Sequence edits in a minibinder against a bacterial DUF2147 domain-containing protein

The starting design was a 73-residue minibinder that sat against a bacterial DUF2147 domain-containing protein through two helices and the loop between them. All structures and binding outcomes described here were computed, and none was measured.

Target sequence: MYFLTIIYNMFFNSIKFLIVFTFIFVTNTSKSEEIPNLKGTWIGKNNTLSNQRGFRTWEKKVEILEQKDRRFKGTFSYTDGTKDFFGIIHPDNVTFTWVAANSRGYNIGKILEKNRISACYVESGIDATAGCADLTRK

Starting binder sequence: SRAIREAESIADEIEDYLDNGDEDGEPGYGEDLLAIAKRQRRRIAEEHADDPDLPEALAILDEAIERLERALA

Computed backbone of the complex, before any changes:
Amino acid sequence: MYFLTIIYNMFFNSIKFLIVFTFIFVTNTSKSEEIPNLKGTWIGKNNTLSNQRGFRTWEKKVEILEQKDRRFKGTFSYTDGTKDFFGIIHPDNVTFTWVAANSRGYNIGKILEKNRISACYVESGIDATAGCADLTRK
Amino acid sequence: SRAIREAESIADEIEDYLDNGDEDGEPGYGEDLLAIAKRQRRRIAEEHADDPDLPEALAILDEAIERLERALA
Repeated sequence: MYFLTIIYNMFFNSIKFLIVFTFIFVTNTSKSEEIPNLKGTWIGKNNTLSNQRGFRTWEKKVEILEQKDRRFKGTFSYTDGTKDFFGIIHPDNVTFTWVAANSRGYNIGKILEKNRISACYVESGIDATAGCADLTRK
Repeated sequence: SRAIREAESIADEIEDYLDNGDEDGEPGYGEDLLAIAKRQRRRIAEEHADDPDLPEALAILDEAIERLERALA
């Protein structure tokens, strides 16, 4: 009688520990379901290689001006103005894509940290181009 | 003709730049495009030397190059 009660209590306590441990793991795995907010000014270095112009490093600045759910829009500068781009945060809440109007290329990127993203531009054509920016929100 | 089609392709690239500016926000594409266009002009002139349409092809390309030069000045 007394010996069986001790064994039962030890077994029951072990089950409680497993249930609590499992519950903690389950709650920790659901952190990535919120849609990130990308609005702001993003600045950083872009490293580029292209068929006609070779290896280049240049300072990139983009403005993400509006976001509604996963859809966002922004601008980047060129010689005499700005160009609009339109983007989408992918269902994984980590990857995104954007395109500019009348562009031969597009960007695919990753949210690395709350205020740090990568954005890689690719373009085919006579000066086929690949490059990646490491951007920080200001 | 092929000479004209090739010249028109490069002229269209120049017109796209004049209308829409730099791709992806990288500054200085205009100067690079001018160098590319001049190199392609030499190639077209050499590869199509016997084409009776070559003078027209080079005129199309030269008009676009001149517009780009004015914009960069």

On the binder's first helix, E13 and D16 formed salt bridges with target R104. Its acidic loop lay across the target's strands, with E23 near target K83, R104 and E123, D24 paired with target K60, and E26 with target R53 and R56. On the second helix, I36 and Q40 rested on target I126, and R39 hydrogen-bonded to target Q52. Every edit below was made to the binder, and each mutant was built from and compared with the best design so far.

When D16Y and Q40Y were introduced, the prediction was tighter binding. Y16 gave up the salt bridge to target R104, but packed against target S103 and R104 and hydrogen-bonded to the R104 backbone. Y40 hydrogen-bonded to target Q52. The larger rings may have covered these target loops more fully, although neither edit was tested alone. Both were carried forward.

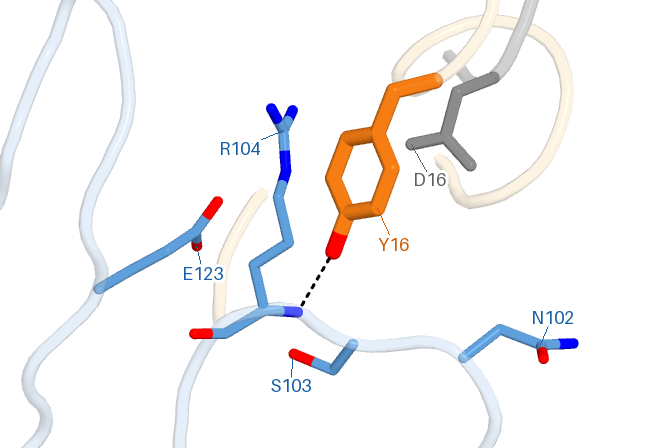
D16Y near target S103 and R104, with the old side chain in gray, the new one in orange and target residues in blue. Dashes in these pictures mark polar contacts in a single prediction; the discussion ignores those that don't recur across predictions.

Predicted binding with I36L and Y40N worsened. L36 still packed against target Q52, but N40 only grazed it, and binder R39 also lost its hydrogen bond to that residue. Asparagine was probably too short to replace the tyrosine. Both edits were dropped.

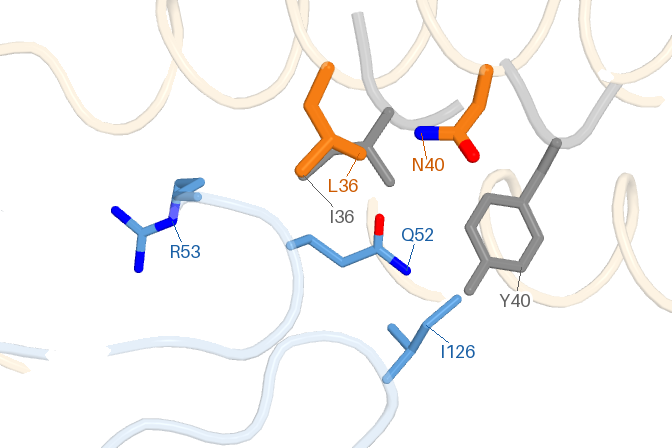
I36L and Y40N with target Q52, R53 and I126.

With I36V and Y40H, the binder was expected to bind less tightly. V36 and H40 preserved the packing and hydrogen bond with target Q52, while binder E13 lost contact with target I126. Smaller side chains may have filled this region less well, but the contacts gave no clear explanation. Neither edit was kept.

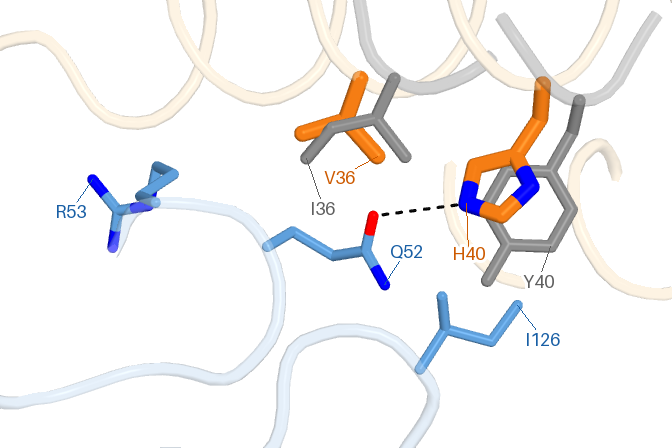
I36V and Y40H with target Q52, R53 and I126.

In silico, N20T and Y40Q left affinity about unchanged. T20, on the first helix, kept a backbone hydrogen bond to target K83 and added packing on target N102. Q40 made only marginal contact with target Q52, and binder Y16 and D22 each gained a hydrogen bond. Gains and losses may have cancelled, or the tyrosine at position 40 may have mattered little. The best design so far was retained.

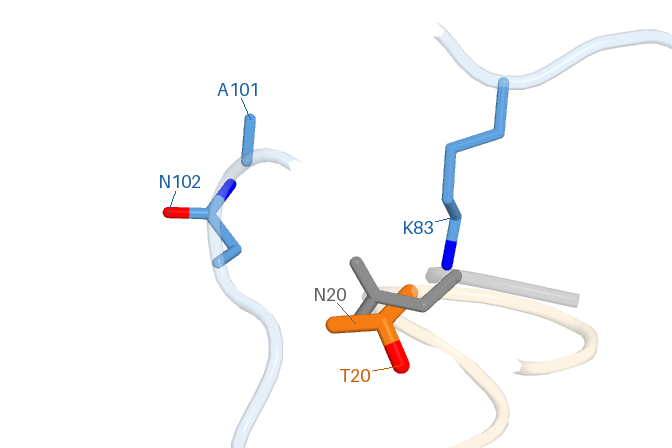
N20T with target K83, A101 and N102.

Under Y17R and E23G, predicted affinity went up sharply. Y17, on the first helix, had no stable target contact, whereas R17 formed a salt bridge with target E123 despite lying near the positive target R104. In the loop, E23 had pressed its negative charge against that same E123, and glycine removed it. Together the edits plausibly turned a repulsion into an attraction. Both were carried forward.

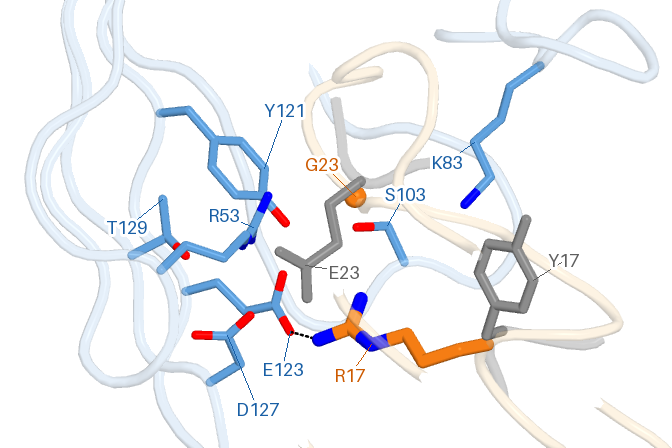
E23G and Y17R with target residues including K83, Y121 and E123.

For D24E and I36D, the computed verdict was unfavorable. E24 kept the aspartate's contacts, including the salt bridge to target K60. D36 no longer packed against target Q52, and binder Y40 came off target I126. The loss of nonpolar packing on the second helix seemed the likelier cause. The mutant was set aside.

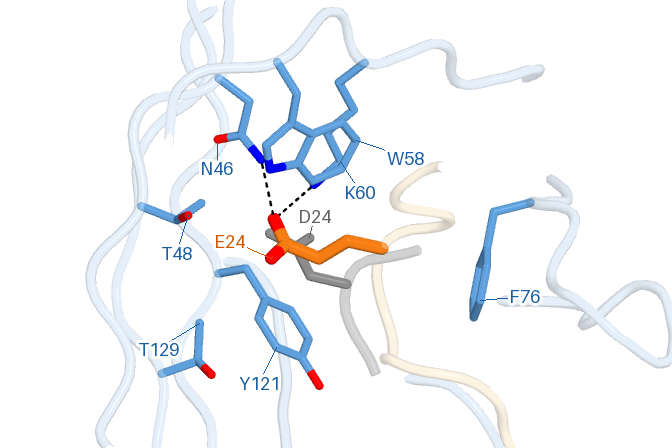
D24E with target residues including N46, W58, K60 and Y121.

When D24I and E26R were introduced, the prediction was much looser binding. No reliable bound structure emerged, so the new contacts could not be read. The edits removed the acids that had paired with target K60, R53 and R56, and the added arginine would probably be repelled by this basic patch. Neither was kept.

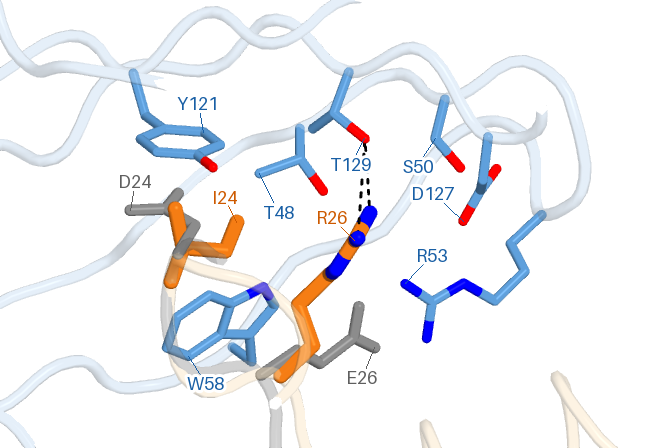
D24I and E26R with target residues including R53, W58 and Y121.

Predicted binding with R17N and I36H worsened greatly. The short, neutral N17 lost the salt bridge to target E123 and found no lasting replacement. H36 still packed against target Q52, but binder Y40 lost its contacts with target Q52 and I126. Both helices appeared to have loosened their hold, and the edits were discarded.

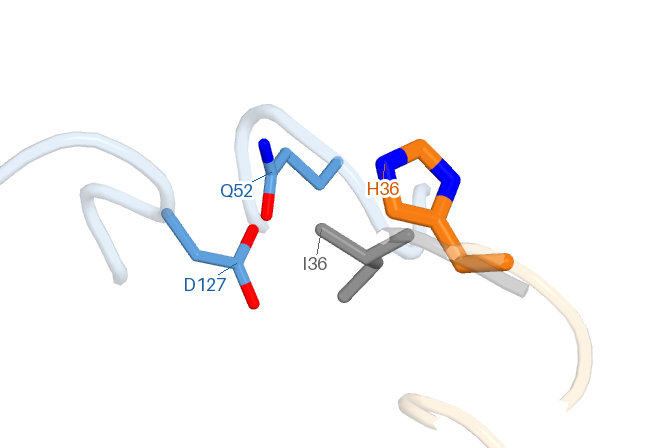
I36H with target Q52 and D127.

With R17N and G23M, the binder was expected to bind far less tightly. M23 packed against target S103 and E123, while N17 again had no stable partner. The added packing evidently did not rescue a design lacking the arginine's salt bridge, and the methionine may have carried its own cost. Both edits were dropped.

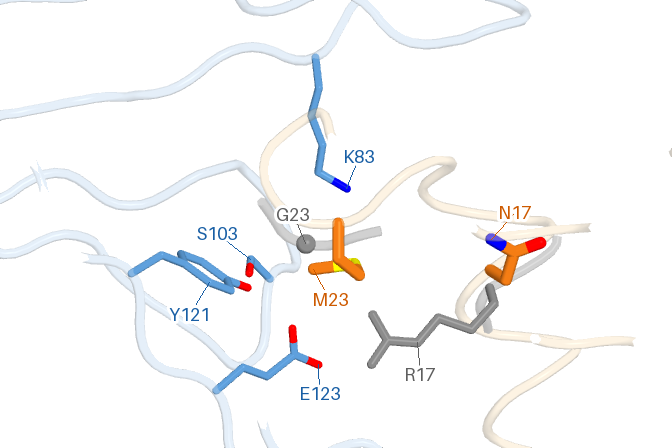
G23M and R17N with target K83, S103, Y121 and E123.

In silico, Y16D and D24V lowered affinity. D16 regained the salt bridge to target R104, but lost the tyrosine's packing and its hydrogen bonds to the backbone of target N102 and R104. V24 still rested on target W58 and Y121, but could not pair with the charge of target K60. Either loss could have been responsible, and neither edit was kept.

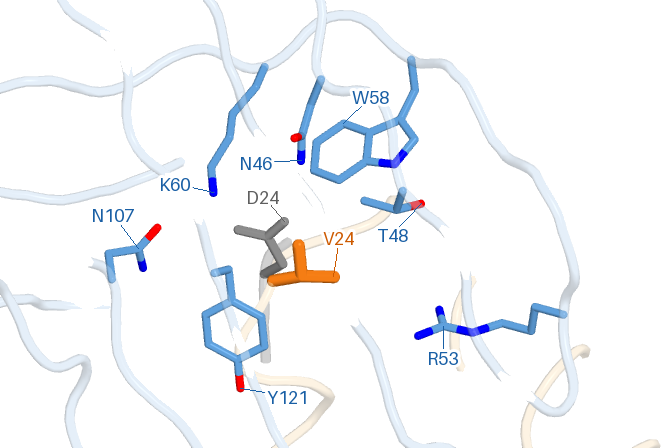
D24V with target residues including W58, K60 and Y121.

Under E13D and E46R, predicted affinity went up. The shorter D13 traded the salt bridge with target R104 for a hydrogen bond to the backbone of target I126. Binder D12 took over the salt bridge, I10 gained packing on target I126, and R17 was no longer close to target R104. This suggested a better-seated first helix. Position 46, on the second helix, had no stable target contact before or after, although an indirect effect of its charge reversal could not be excluded. Both edits were carried forward.

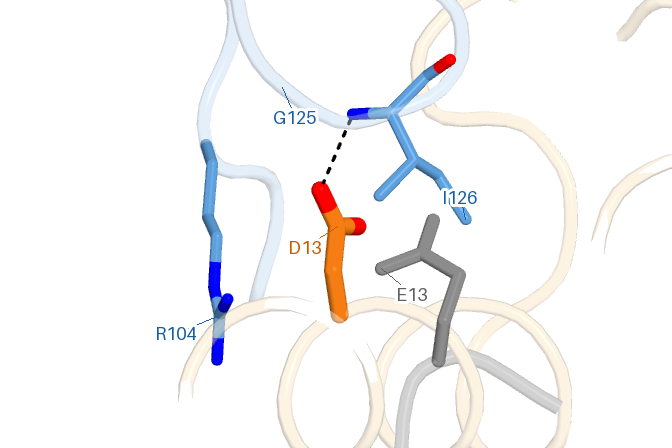
E13D with target R104, G125 and I126.

For R17Y and G25Y, the computed verdict was strongly unfavorable. The complex could not be modelled with confidence. R17 had contacted target E123, S124 and I126, and tyrosine could not reproduce its salt bridge. G25 had lain in the loop just off target W58, F76 and Y78, where a large ring may not have fitted. The mutant was set aside.

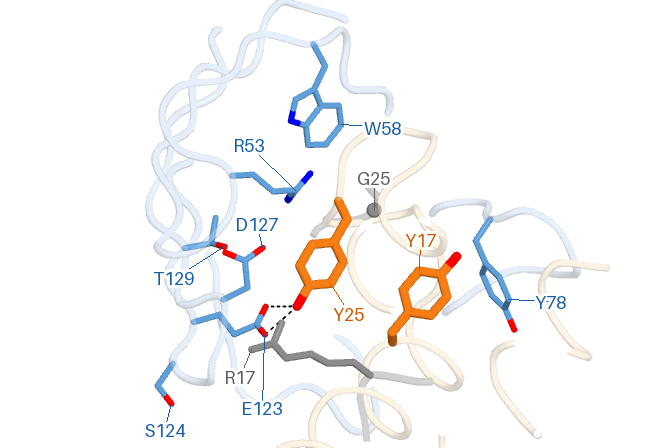
R17Y and G25Y with target residues including W58, Y78, E123 and S124.

When G25N and P27A were introduced, the prediction was looser binding. N25 added no firm contact, and A27 lost the proline's packing against target W58 and Y78. Binder D24 also lost its hydrogen bond to target N107. Glycine and proline have unusual backbone preferences, so replacing them may have altered the loop's shape. Neither edit was kept.

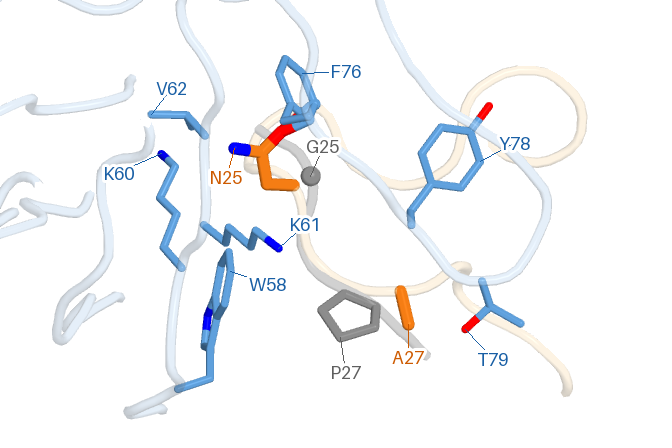
G25N and P27A with target residues including W58, F76 and Y78.

Predicted binding with I14Q and I36V worsened greatly. I36 had by this point packed against target Q52, R53, I126 and D127, whereas the smaller V36 reached only Q52. I14 had merely brushed target I126, but with Q14 in its place, neighboring D13 and R17 lost their contacts with that residue. A polar group at position 14 may have disturbed the first helix. Both edits were dropped.

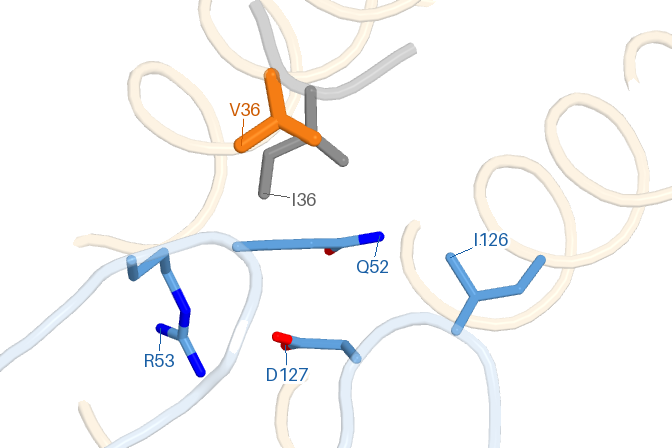
I36V with target Q52, R53, I126 and D127.

With G25A and I36T, the binder was expected to bind far less tightly. There was no dependable model of the complex to inspect. Threonine is smaller and more polar than isoleucine, and even a methyl group at position 25 might have strained the loop, but the two effects could not be separated. The edits were discarded.

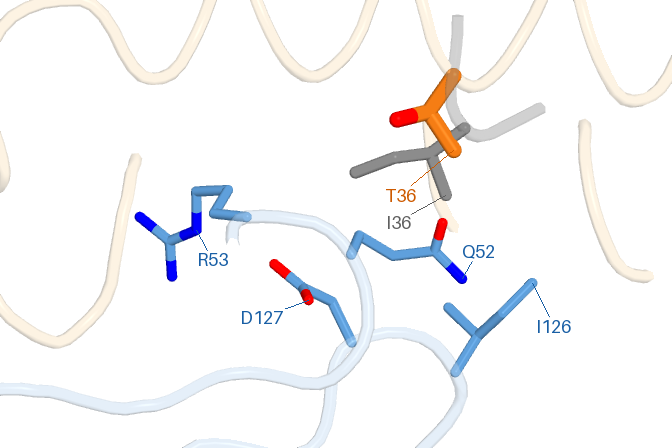
I36T with target Q52, R53, I126 and D127.

In silico, G25D and Y29E lowered affinity sharply. D25 packed against target W58, but E29, on the second helix, lost both the tyrosine's packing on target R53 and its hydrogen bond to target D127. Binder D32 and I36 also came away from target R53. That arginine appeared better served here by a ring than by another acid, though the loop edit may have contributed. Neither edit was kept.

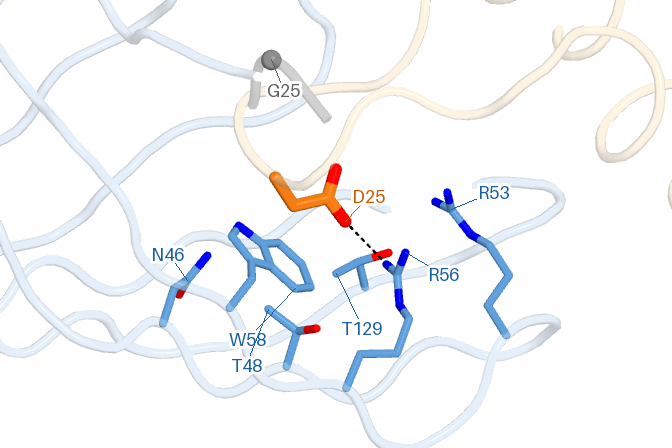
G25D with target residues including R53, R56 and W58, with the old binder superimposed on the new pose.

Under E26R and I36L, predicted affinity went down. R26 exchanged the salt bridges with target R53 and R56 for one with target D127 and a hydrogen bond to target T129. L36 kept contact with target I126 and D127 but lost Q52 and R53, and the first helix lost some of its hold on target I126. The new contacts apparently did not make up for the old, and both edits were dropped.

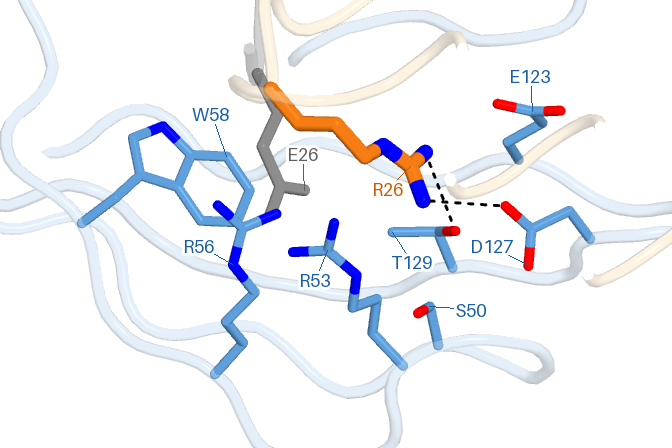
E26R with target residues including R53, R56, D127 and T129.

The best design overall carried E13D, D16Y, Y17R, E23G, Q40Y and E46R. It was predicted to bind far more tightly than the starting design, through a confidently modelled interface.

Final binder sequence: SRAIREAESIADDIEYRLDNGDGDGEPGYGEDLLAIAKRYRRRIAREHADDPDLPEALAILDEAIERLERALA

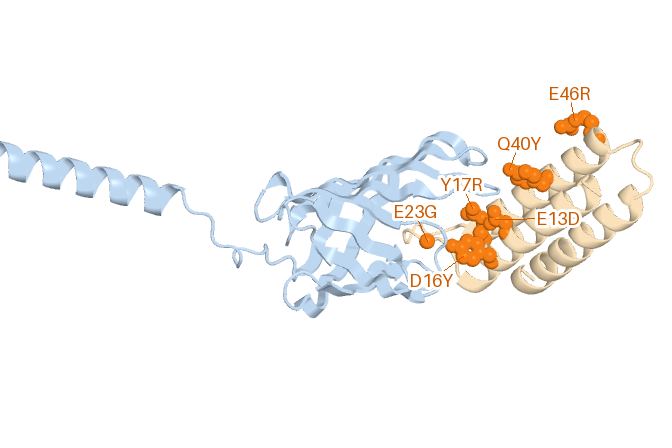
The final complex, with the target in pale blue, the binder in pale orange and side chains that differ from the start as orange spheres.

Because edits came in pairs, the preferences at single positions remain inferences. On the binder's first helix, the predictions favored arginine at 17 to pair with target E123, tyrosine at 16 against target S103 and R104, and a short acid at 13 for the backbone of target I126. In the loop, they favored glycine at 23 and 25, acids at 24 and 26 facing target K60, R53 and R56, and proline at 27 against target W58 and Y78. On the second helix, they favored tyrosine at 29 on target R53, isoleucine at 36 against target Q52 and I126, and less clearly tyrosine at 40. They weighed against an acid at 23 beside target E123, losing the positive charge at 17, removing the acids at 24 or 26, adding a side chain at 25, and every replacement tried for I36.